User: Here are a target, a CsoR family transcriptional regulator from Bacillota, and an antibody Fv.

Target: MEHMNHDMHKHTHRENQEIIDLINRLNRLEGQVRGIKTMVESDVYCDDILIQVAAVKSALDAFASQLFAQHIKTCVVRDIQAGKAEIVDELMTTVKRLTR

Starting Fv: VH: DVQLQESGPSLVKPSQTLSLTCSVTGDSITNGMWSWIRKFPGNRLEYMGYVDYNGDTYYNPSLKSRISITRDTSKNQYYLDLNSVTTEDTATYYCANSLGDYWGQGTLVTVSA VL: DIVLTQSPATLSVTPGNSVSLSCRASQSIRKALHWYQQKSHESPRLLIKAASKRESGIPSRFSGSGSGTDFTLSINSVETEDFGMYFCQQLRSRPSTFGGGTKLEIK

This is the structural model for those sequences.
């Protein structure tokens, strides 16, 4: 009973922190996109705009990788252990989308 | 939120390399572009260059061949190396994000014999 | 390089009065201009971006205007905390350059 309660609290805290980290990444991305809009509106040096665009693409890739890793560690492992092997085909489709 | 802090020696001898560190907290240096700017005695500001999210750099042509900006993403730090300094390189050095909304406190570097 | 000429070099004002600071570019920079405030022993603080967009947390008494080569920073009813240096920066052409600054001081 007490051992299970400690494990549940630790698991819940870790999941909450992971969600907070993902949201913080998205908040930074949102600010960066807004910055690009201002740069376009003011006609800042074009290459500086393109570099910011590339930076946002890279940050979004990092976000997707973090979310993908979280998905593997939780839902995919759980479904495979439950004998739901079709999750593997779904995962491979997702990999194709993220690496295009 | 985002904070930048410069560190390094305050005194450098002519012909040596000036080396500074910018420590960044509250954001990853793999996000955006990160700059060095200096302010000379007499209030003249000079944009020196940046390192971008991918580690690629831009340098002001006035500093060409003397400047190097590098980074260490594991420490969330980026660096300035300025070679072959003279007394004309005496200035307050700032690190800043390239959008200009976050600046370090600045560090005065004096180049003197 | 694009040269930014700020005038006047020094502006003396009694608190409560309004002032205008000028930044002129040697060629058109469209609206790619930032305004900074720098007080003694502090780092620059971004006030206005894109010629007229006030940065978050900046008092409404600060406003920017202009496009092309002629830009103005206006401070309505100057307060004692406003004294210090003001710089403009262009982001239209590499290398990015700064104006020589205007010192705002108490009359």
């Amino acid at each position: 009973m007490e051992h299970m309660n400690h494990d549940m609290h630790k698991h819940t805290h870790r999941e909450n922190q992971e969600i907070i980290d993902l949201i913080n990444r998205l908040n930074r991305l949102e600010g960066q996109v807004r910055g690009i809009k201002t740069m376009v509106e003011s006609d800042v040096y074009c290459d500086d705009i393109l570099i910011q665009v590339a930076a946002v693409k890279s940050a979004l890739d990092a976000f997707a990788s973090q979310l993908f890793a979280q998905h593997i560690k939780t839902c995919v492992v759980r479904d495979i252990q439950a004998g739901k092997a079709e999750i593997v085909d779904e995962l491979m489709t997702t990999v194709k989308r993220l690496t295009r | 939120d985002v904070q930048l802090q410069e560190s390094g020696p305050s005194l450098v001898k002519p012909s040596q390399t000036l080396s500074l560190t910018c420590s960044v907290t509250g954001d990853s240096i793999t996000n955006g572009m990160w700059s060095w700017i200096r302010k000379f005695p007499g209030n003249r500001l000079e944009y020196m260059g940046y390192v971008d999210y991918n580690g690629d750099t831009y340098y002001n042509p006035s500093l060409k061949s003397r400047i190097s900006i590098t980074r260490d993403t594991s420490k969330n730090q980026y660096y300035l190396d300025l070679n072959s300094v003279t007394t004309e390189d005496t200035a307050t050095y700032y690190c800043a994000n390239s959008l200009g909304d976050y600046w370090g406190q600045g560090t005065l570097v004096t180049v003197s014999a | 390089d694009i040269v930014l000429t700020q005038s006047p070099a020094t502006l003396s004002v009694t608190p409560g009065n309004s002032v205008s600071l000028s930044c002129r570019a040697s060629q058109s920079i469209r609206k790619a201009l930032h305004w900074y405030q720098q007080k003694s022993h502090e780092s620059p603080r971004l006030l206005i971006k894109a010629a007229s967009k006030r940065e978050s947390g900046i008092p409404s008494r600060f406003s920017g205007s202009g496009s092309g080569t002629d830009f103005t920073l206006s401070i309505n009813s100057v307060e004692t905390e406003d004294f210090g240096m003001y710089f403009c920066q262009q982001l239209r052409s590499r290398p990015s350059t700064f104006g020589g600054g205007t010192k705002l001081e108490i009359k």

What is the site like?

Model: The heavy chain faces target helices bearing R25, R28, Q32 and I51. The light chain meets target S42, the D43–Y45 loop and nearby acidic residues. Numbering is sequential along each chain. All structures and binding effects here come from computation, not measurement.

User: Heavy-chain N31 grazes target R28, Q32 and A59, and heavy-chain Y53 rests on A54, A55 and S58. Does N31F/Y53W tighten or loosen the modelled complex?

Model: It loosens it, leaving no reliable pose. Either larger ring might crowd the helices. The starting design remains the baseline.

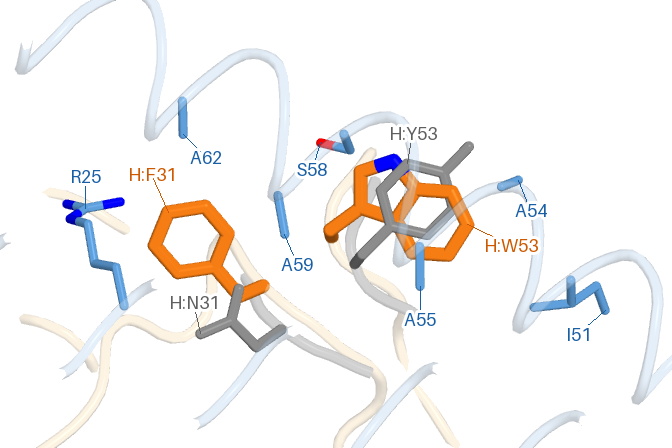
Heavy-chain N31F/Y53W near target A54, A55, S58 and A59, with old side chains gray, new ones orange and target residues blue. Dashes in these pictures mark polar contacts in a single prediction; only those that persist from model to model count as bonds in the text.

User: Light-chain L91 packs against target V44 and makes a backbone hydrogen bond with Y45. How would affinity compare with L91T?

Model: Predicted affinity is lower, and placement is uncertain. Shorter, more polar threonine probably covers V44 less well.

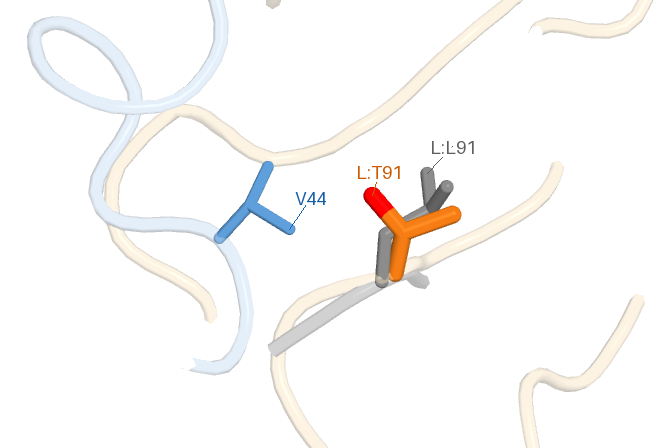
Light-chain L91T beside target V44.

User: Heavy-chain D27 forms a salt bridge with target R28. How does D27T/Y53Q, which also replaces the heavy-chain ring on A54, A55 and S58, affect the bound state?

Model: The modelled complex is destabilised, with no settled pose. Losing the charge pair or the aromatic packing could be responsible.

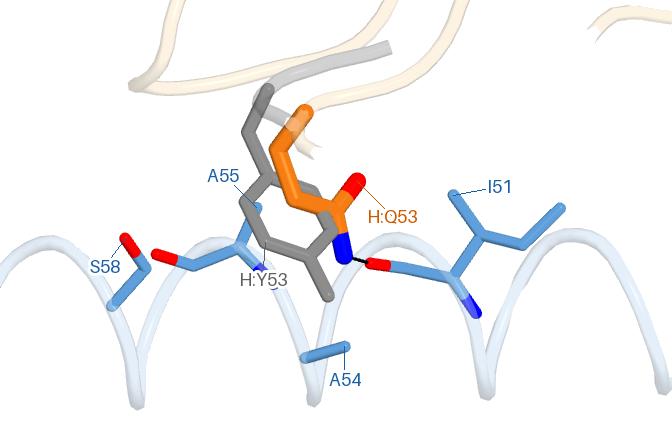
Heavy-chain Y53Q near target I51, A54, A55 and S58.

User: What is expected from heavy-chain N31I alone, where asparagine brushes target R28, Q32 and A59?

Model: Probably diminished binding, and the pose is unclear. A branched hydrophobic group may suit these largely polar surroundings poorly.

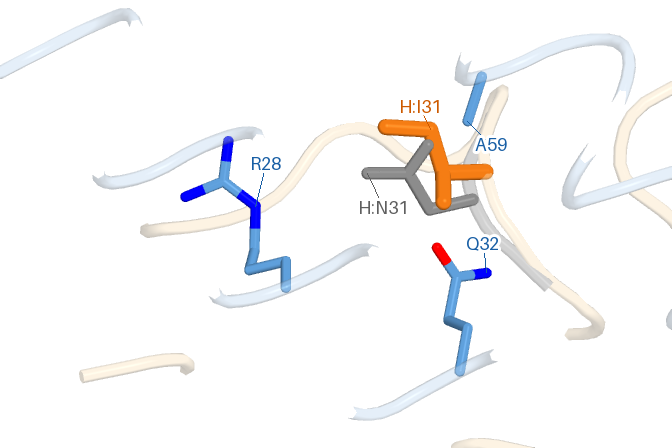
Heavy-chain N31I near target R28, Q32 and A59.

User: Heavy-chain M33 lies on target I51, and light-chain K53 pairs with E41. Would M33I/K53Q be a step backward?

Model: No, a predicted step forward, and this becomes the baseline. Heavy-chain I33 packs on target I51 and Q52, while light-chain Q53 hydrogen-bonds to T38 and E41. Heavy-chain N31 gains a backbone hydrogen bond to target Q32 and packing on A59, and heavy-chain L99 reaches Q52. The fit seems closer, though neither mutation can be credited alone.

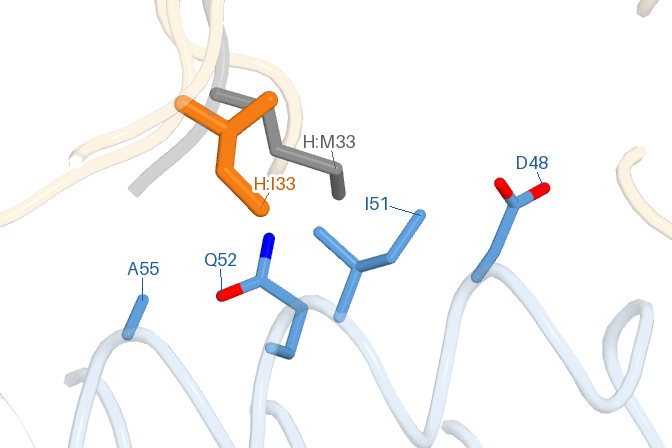
Heavy-chain M33I near target I51, Q52 and A55.

User: Heavy-chain L99 now touches target Q52, while light-chain A50 skims T38 and S42. Does L99N/A50H strengthen or weaken the interaction?

Model: The model weakens it and finds no dependable pose. Asparagine may sacrifice packing, or histidine may lack room.

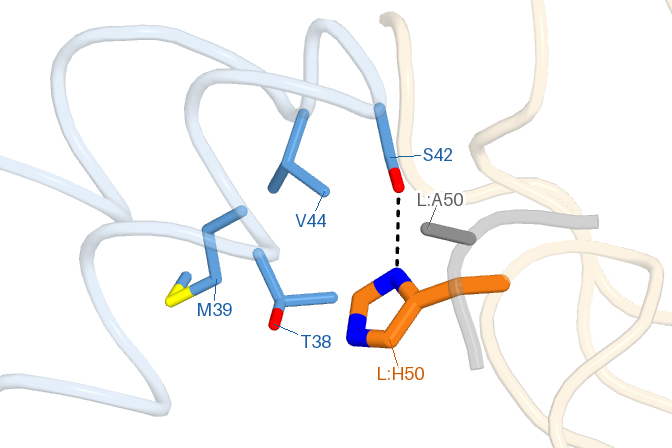
Light-chain A50H near target T38, M39 and S42.

User: Imagine the baseline with only heavy-chain I33V, trimming the side chain on target I51 and Q52. How does affinity compare?

Model: It is predicted to be comparable, so the baseline stays. Valine keeps both contacts, and heavy-chain Y50 now packs on target I51, perhaps compensating for the missing carbon.

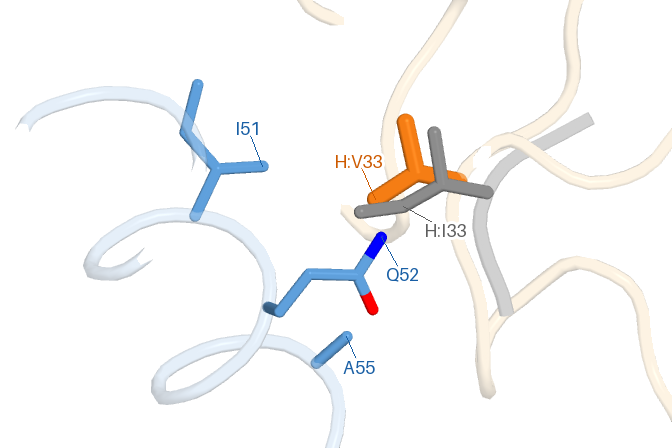
Heavy-chain I33V near target I51, Q52 and A55.

User: Heavy-chain D27 still pairs with target R28, and light-chain L91 covers V44. What does D27K/L91D do to the bound state?

Model: It is greatly destabilised in the prediction, with no trustworthy pose. Lysine would face a like charge and aspartate a hydrophobic surface, so either could hurt.

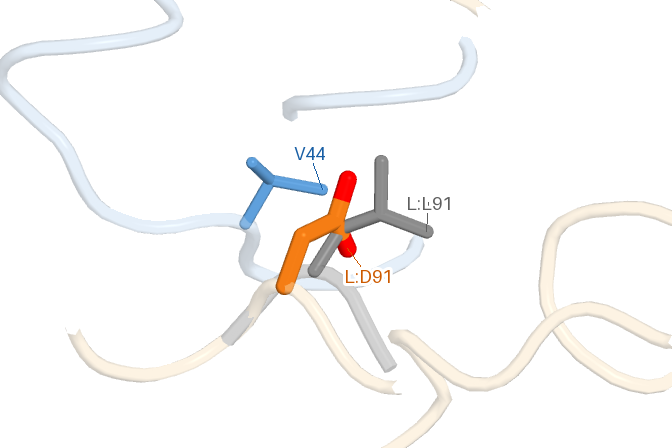
Light-chain L91D beside target V44.

User: Light-chain A32 packs on target V44 and shares a backbone hydrogen bond with S42. What should A32N do?

Model: Predicted binding is much poorer, and placement is unresolved. With the backbones so close, asparagine probably does not fit.

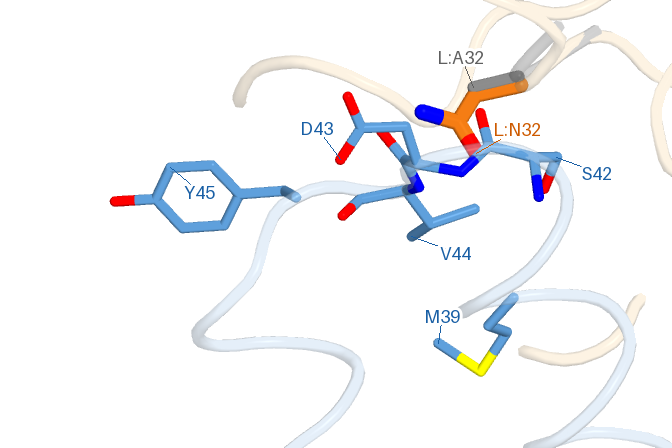
Light-chain A32N, overlaid on the earlier design's pose, near target S42, D43 and V44.

User: Would heavy-chain I33T, at the contact with target I51 and Q52, set the binder back?

Model: Yes, modelled binding worsens and the pose becomes doubtful. Threonine resembles the tolerated valine in shape, which suggests its hydroxyl is unwelcome against target I51.

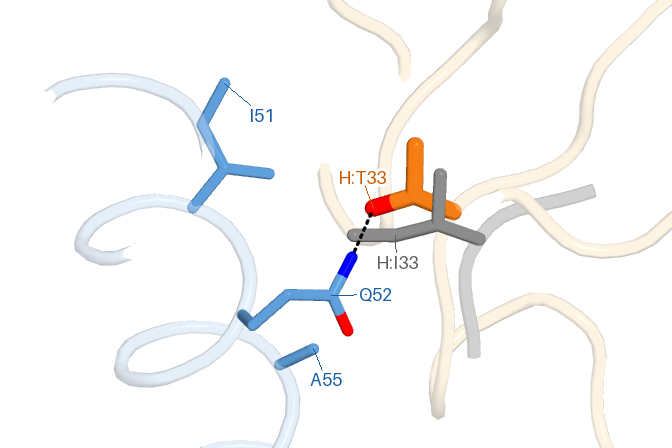
Heavy-chain I33T near target I51, Q52 and A55.

User: Does heavy-chain D27Y, replacing the salt bridge to target R28, tighten or loosen the complex?

Model: Neither; the modelled complex is about as stable, and aspartate stays. Tyrosine packs on target R28 and Q32 and hydrogen-bonds to Q32, apparently offsetting the lost charge pair.

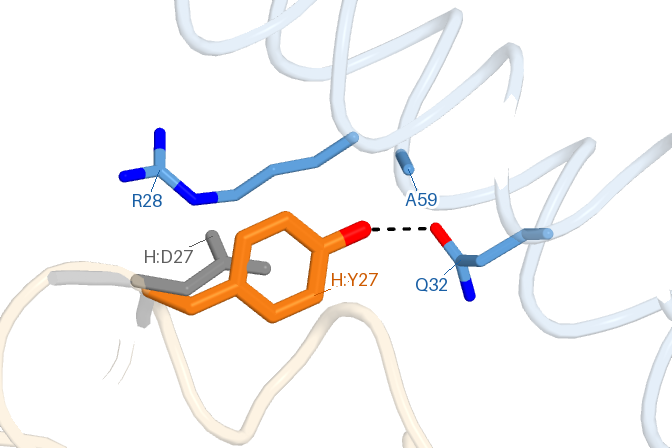
Heavy-chain D27Y near target R28 and Q32.

User: Heavy-chain Y50 lies at the edge of target D48 and I51, and light-chain A50 just reaches T38 and S42. How would a Y50F/A50V version compare?

Model: Its predicted affinity is far lower, with no convincing pose. Such faint contacts explain little. The hydroxyl may matter, or valine, like histidine, may be too large at light-chain position 50.

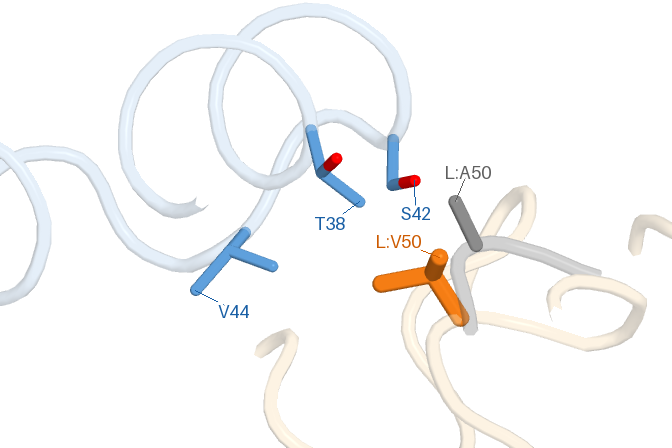
Light-chain A50V near target T38, S42 and V44.

User: Heavy-chain S28 has no lasting target contact, while heavy-chain N31 meets target Q32 and A59. What impact does S28Y/N31D have?

Model: The modelled complex is greatly stabilised, making this the baseline. Heavy-chain Y28 packs on target R25, and heavy-chain D31 forms a salt bridge with it while keeping the earlier contacts. Heavy-chain V2 and L99 gain target R28 and Q32 respectively, though light-chain K49 leaves T38. Engaging one arginine through both a ring and a charge plausibly explains the gain.

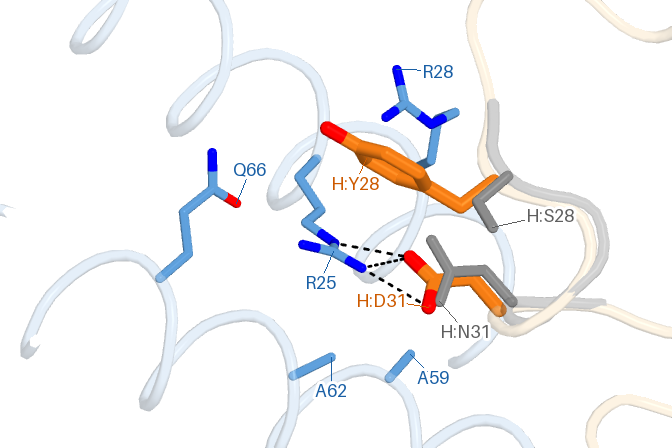
Heavy-chain S28Y/N31D near target R25, R28 and A59.

User: With heavy-chain Y28 lying against target R25, what is the expected outcome of Y28E?

Model: Binding probably declines, so tyrosine stays. Glutamate hardly reaches target R25 despite its opposite charge, suggesting that the ring's broad surface matters more here.

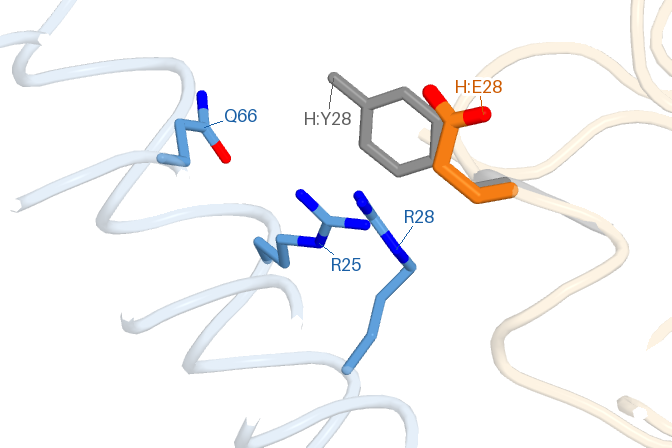
Heavy-chain Y28E near target R25 and R28.

User: Heavy-chain D27 still bridges to target R28. Would D27Y be a step backward on this baseline?

Model: No, it is a predicted improvement and is carried forward. Tyrosine again packs on target R28 and Q32 and hydrogen-bonds to Q32. This time heavy-chain S98 also hydrogen-bonds to target Q52, and heavy-chain L99 reaches G35. The neighbouring mutations may seat the loop so that a previously neutral change pays off.

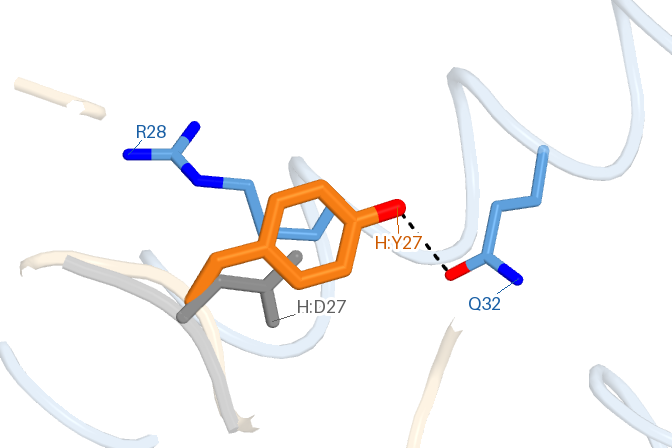
Heavy-chain D27Y beside target R28 and Q32.

User: Heavy-chain D56 makes no steady target contact, and light-chain R30 forms a salt bridge with target D43. Does D56G/R30N tighten or loosen things?

Model: Neither, in the model, and the baseline holds. Glycine makes no steady contact either. Light-chain N30 still packs on target D43, but the salt bridge goes, as does light-chain R92's hydrogen bond to the D43 backbone. Those bonds may contribute little.

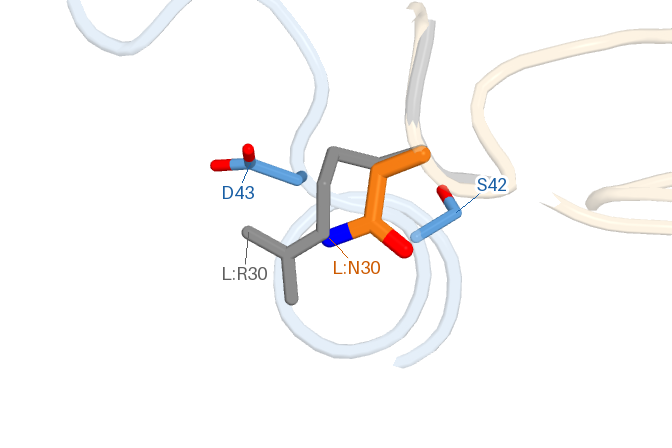
Light-chain R30N near target S42 and D43.

User: Heavy-chain N54 has no consistent target contact. How would affinity compare with N54S?

Model: Predicted affinity is roughly unchanged, so asparagine stays. Serine also remains clear of the target, which likely explains the indifference.

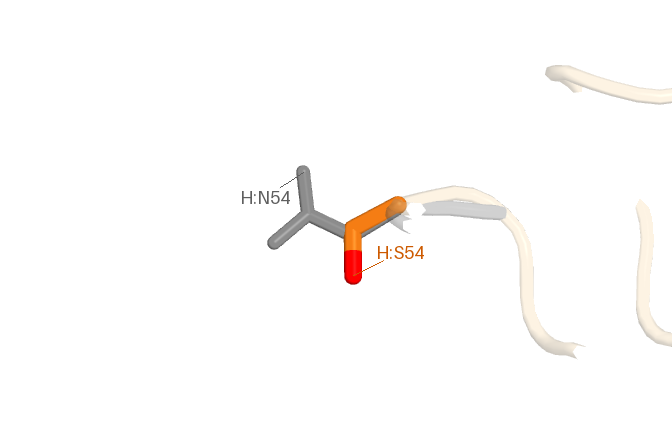
Heavy-chain N54S, with no target residue close enough to show.

User: Which design comes out best overall?

Model: The one with heavy-chain D27Y/S28Y/N31D/M33I and light-chain K53Q. It is predicted to bind far better than the start, with a confidently modelled interface.

Its sequence: VH: DVQLQESGPSLVKPSQTLSLTCSVTGYYITDGIWSWIRKFPGNRLEYMGYVDYNGDTYYNPSLKSRISITRDTSKNQYYLDLNSVTTEDTATYYCANSLGDYWGQGTLVTVSA VL: DIVLTQSPATLSVTPGNSVSLSCRASQSIRKALHWYQQKSHESPRLLIKAASQRESGIPSRFSGSGSGTDFTLSINSVETEDFGMYFCQQLRSRPSTFGGGTKLEIK

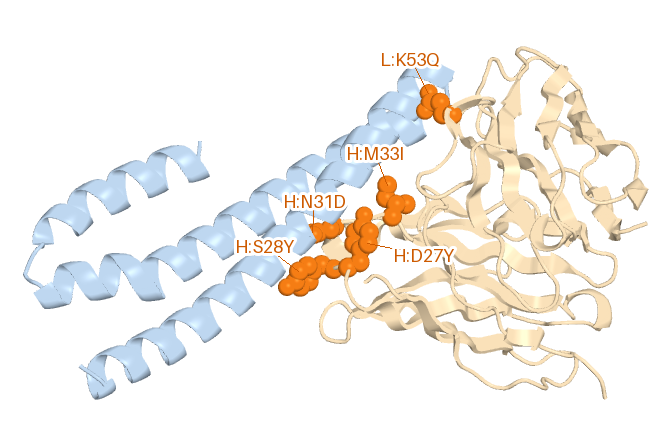
The final complex, with the target pale blue, the binder pale orange and side chains that differ from the start as orange spheres.

User: So what does this target want from a binder?

Model: The predictions favor heavy-chain Y28 and D31 around target R25, and, with those present, heavy-chain Y27 against R28 and Q32. Target I51 suits a branched hydrophobic residue at heavy-chain 33, either isoleucine or valine. Heavy-chain Y53 and L99 supply further packing, although they are only changed in pairs.

On the light chain, the predictions favor small A32 and hydrophobic L91 against target V44, with backbone hydrogen bonds to S42 and Y45. Light-chain Q53 bonds to target T38 and E41, and light-chain R94 pairs with D47 and D48. Heavy-chain 54 and 56 and light-chain 30 appear more forgiving.

The models argue against glutamate at heavy-chain 28, isoleucine at heavy-chain 31, polar replacements at heavy-chain 33 or light-chain 91, and extra bulk at light-chain 32 or, less certainly, light-chain 50.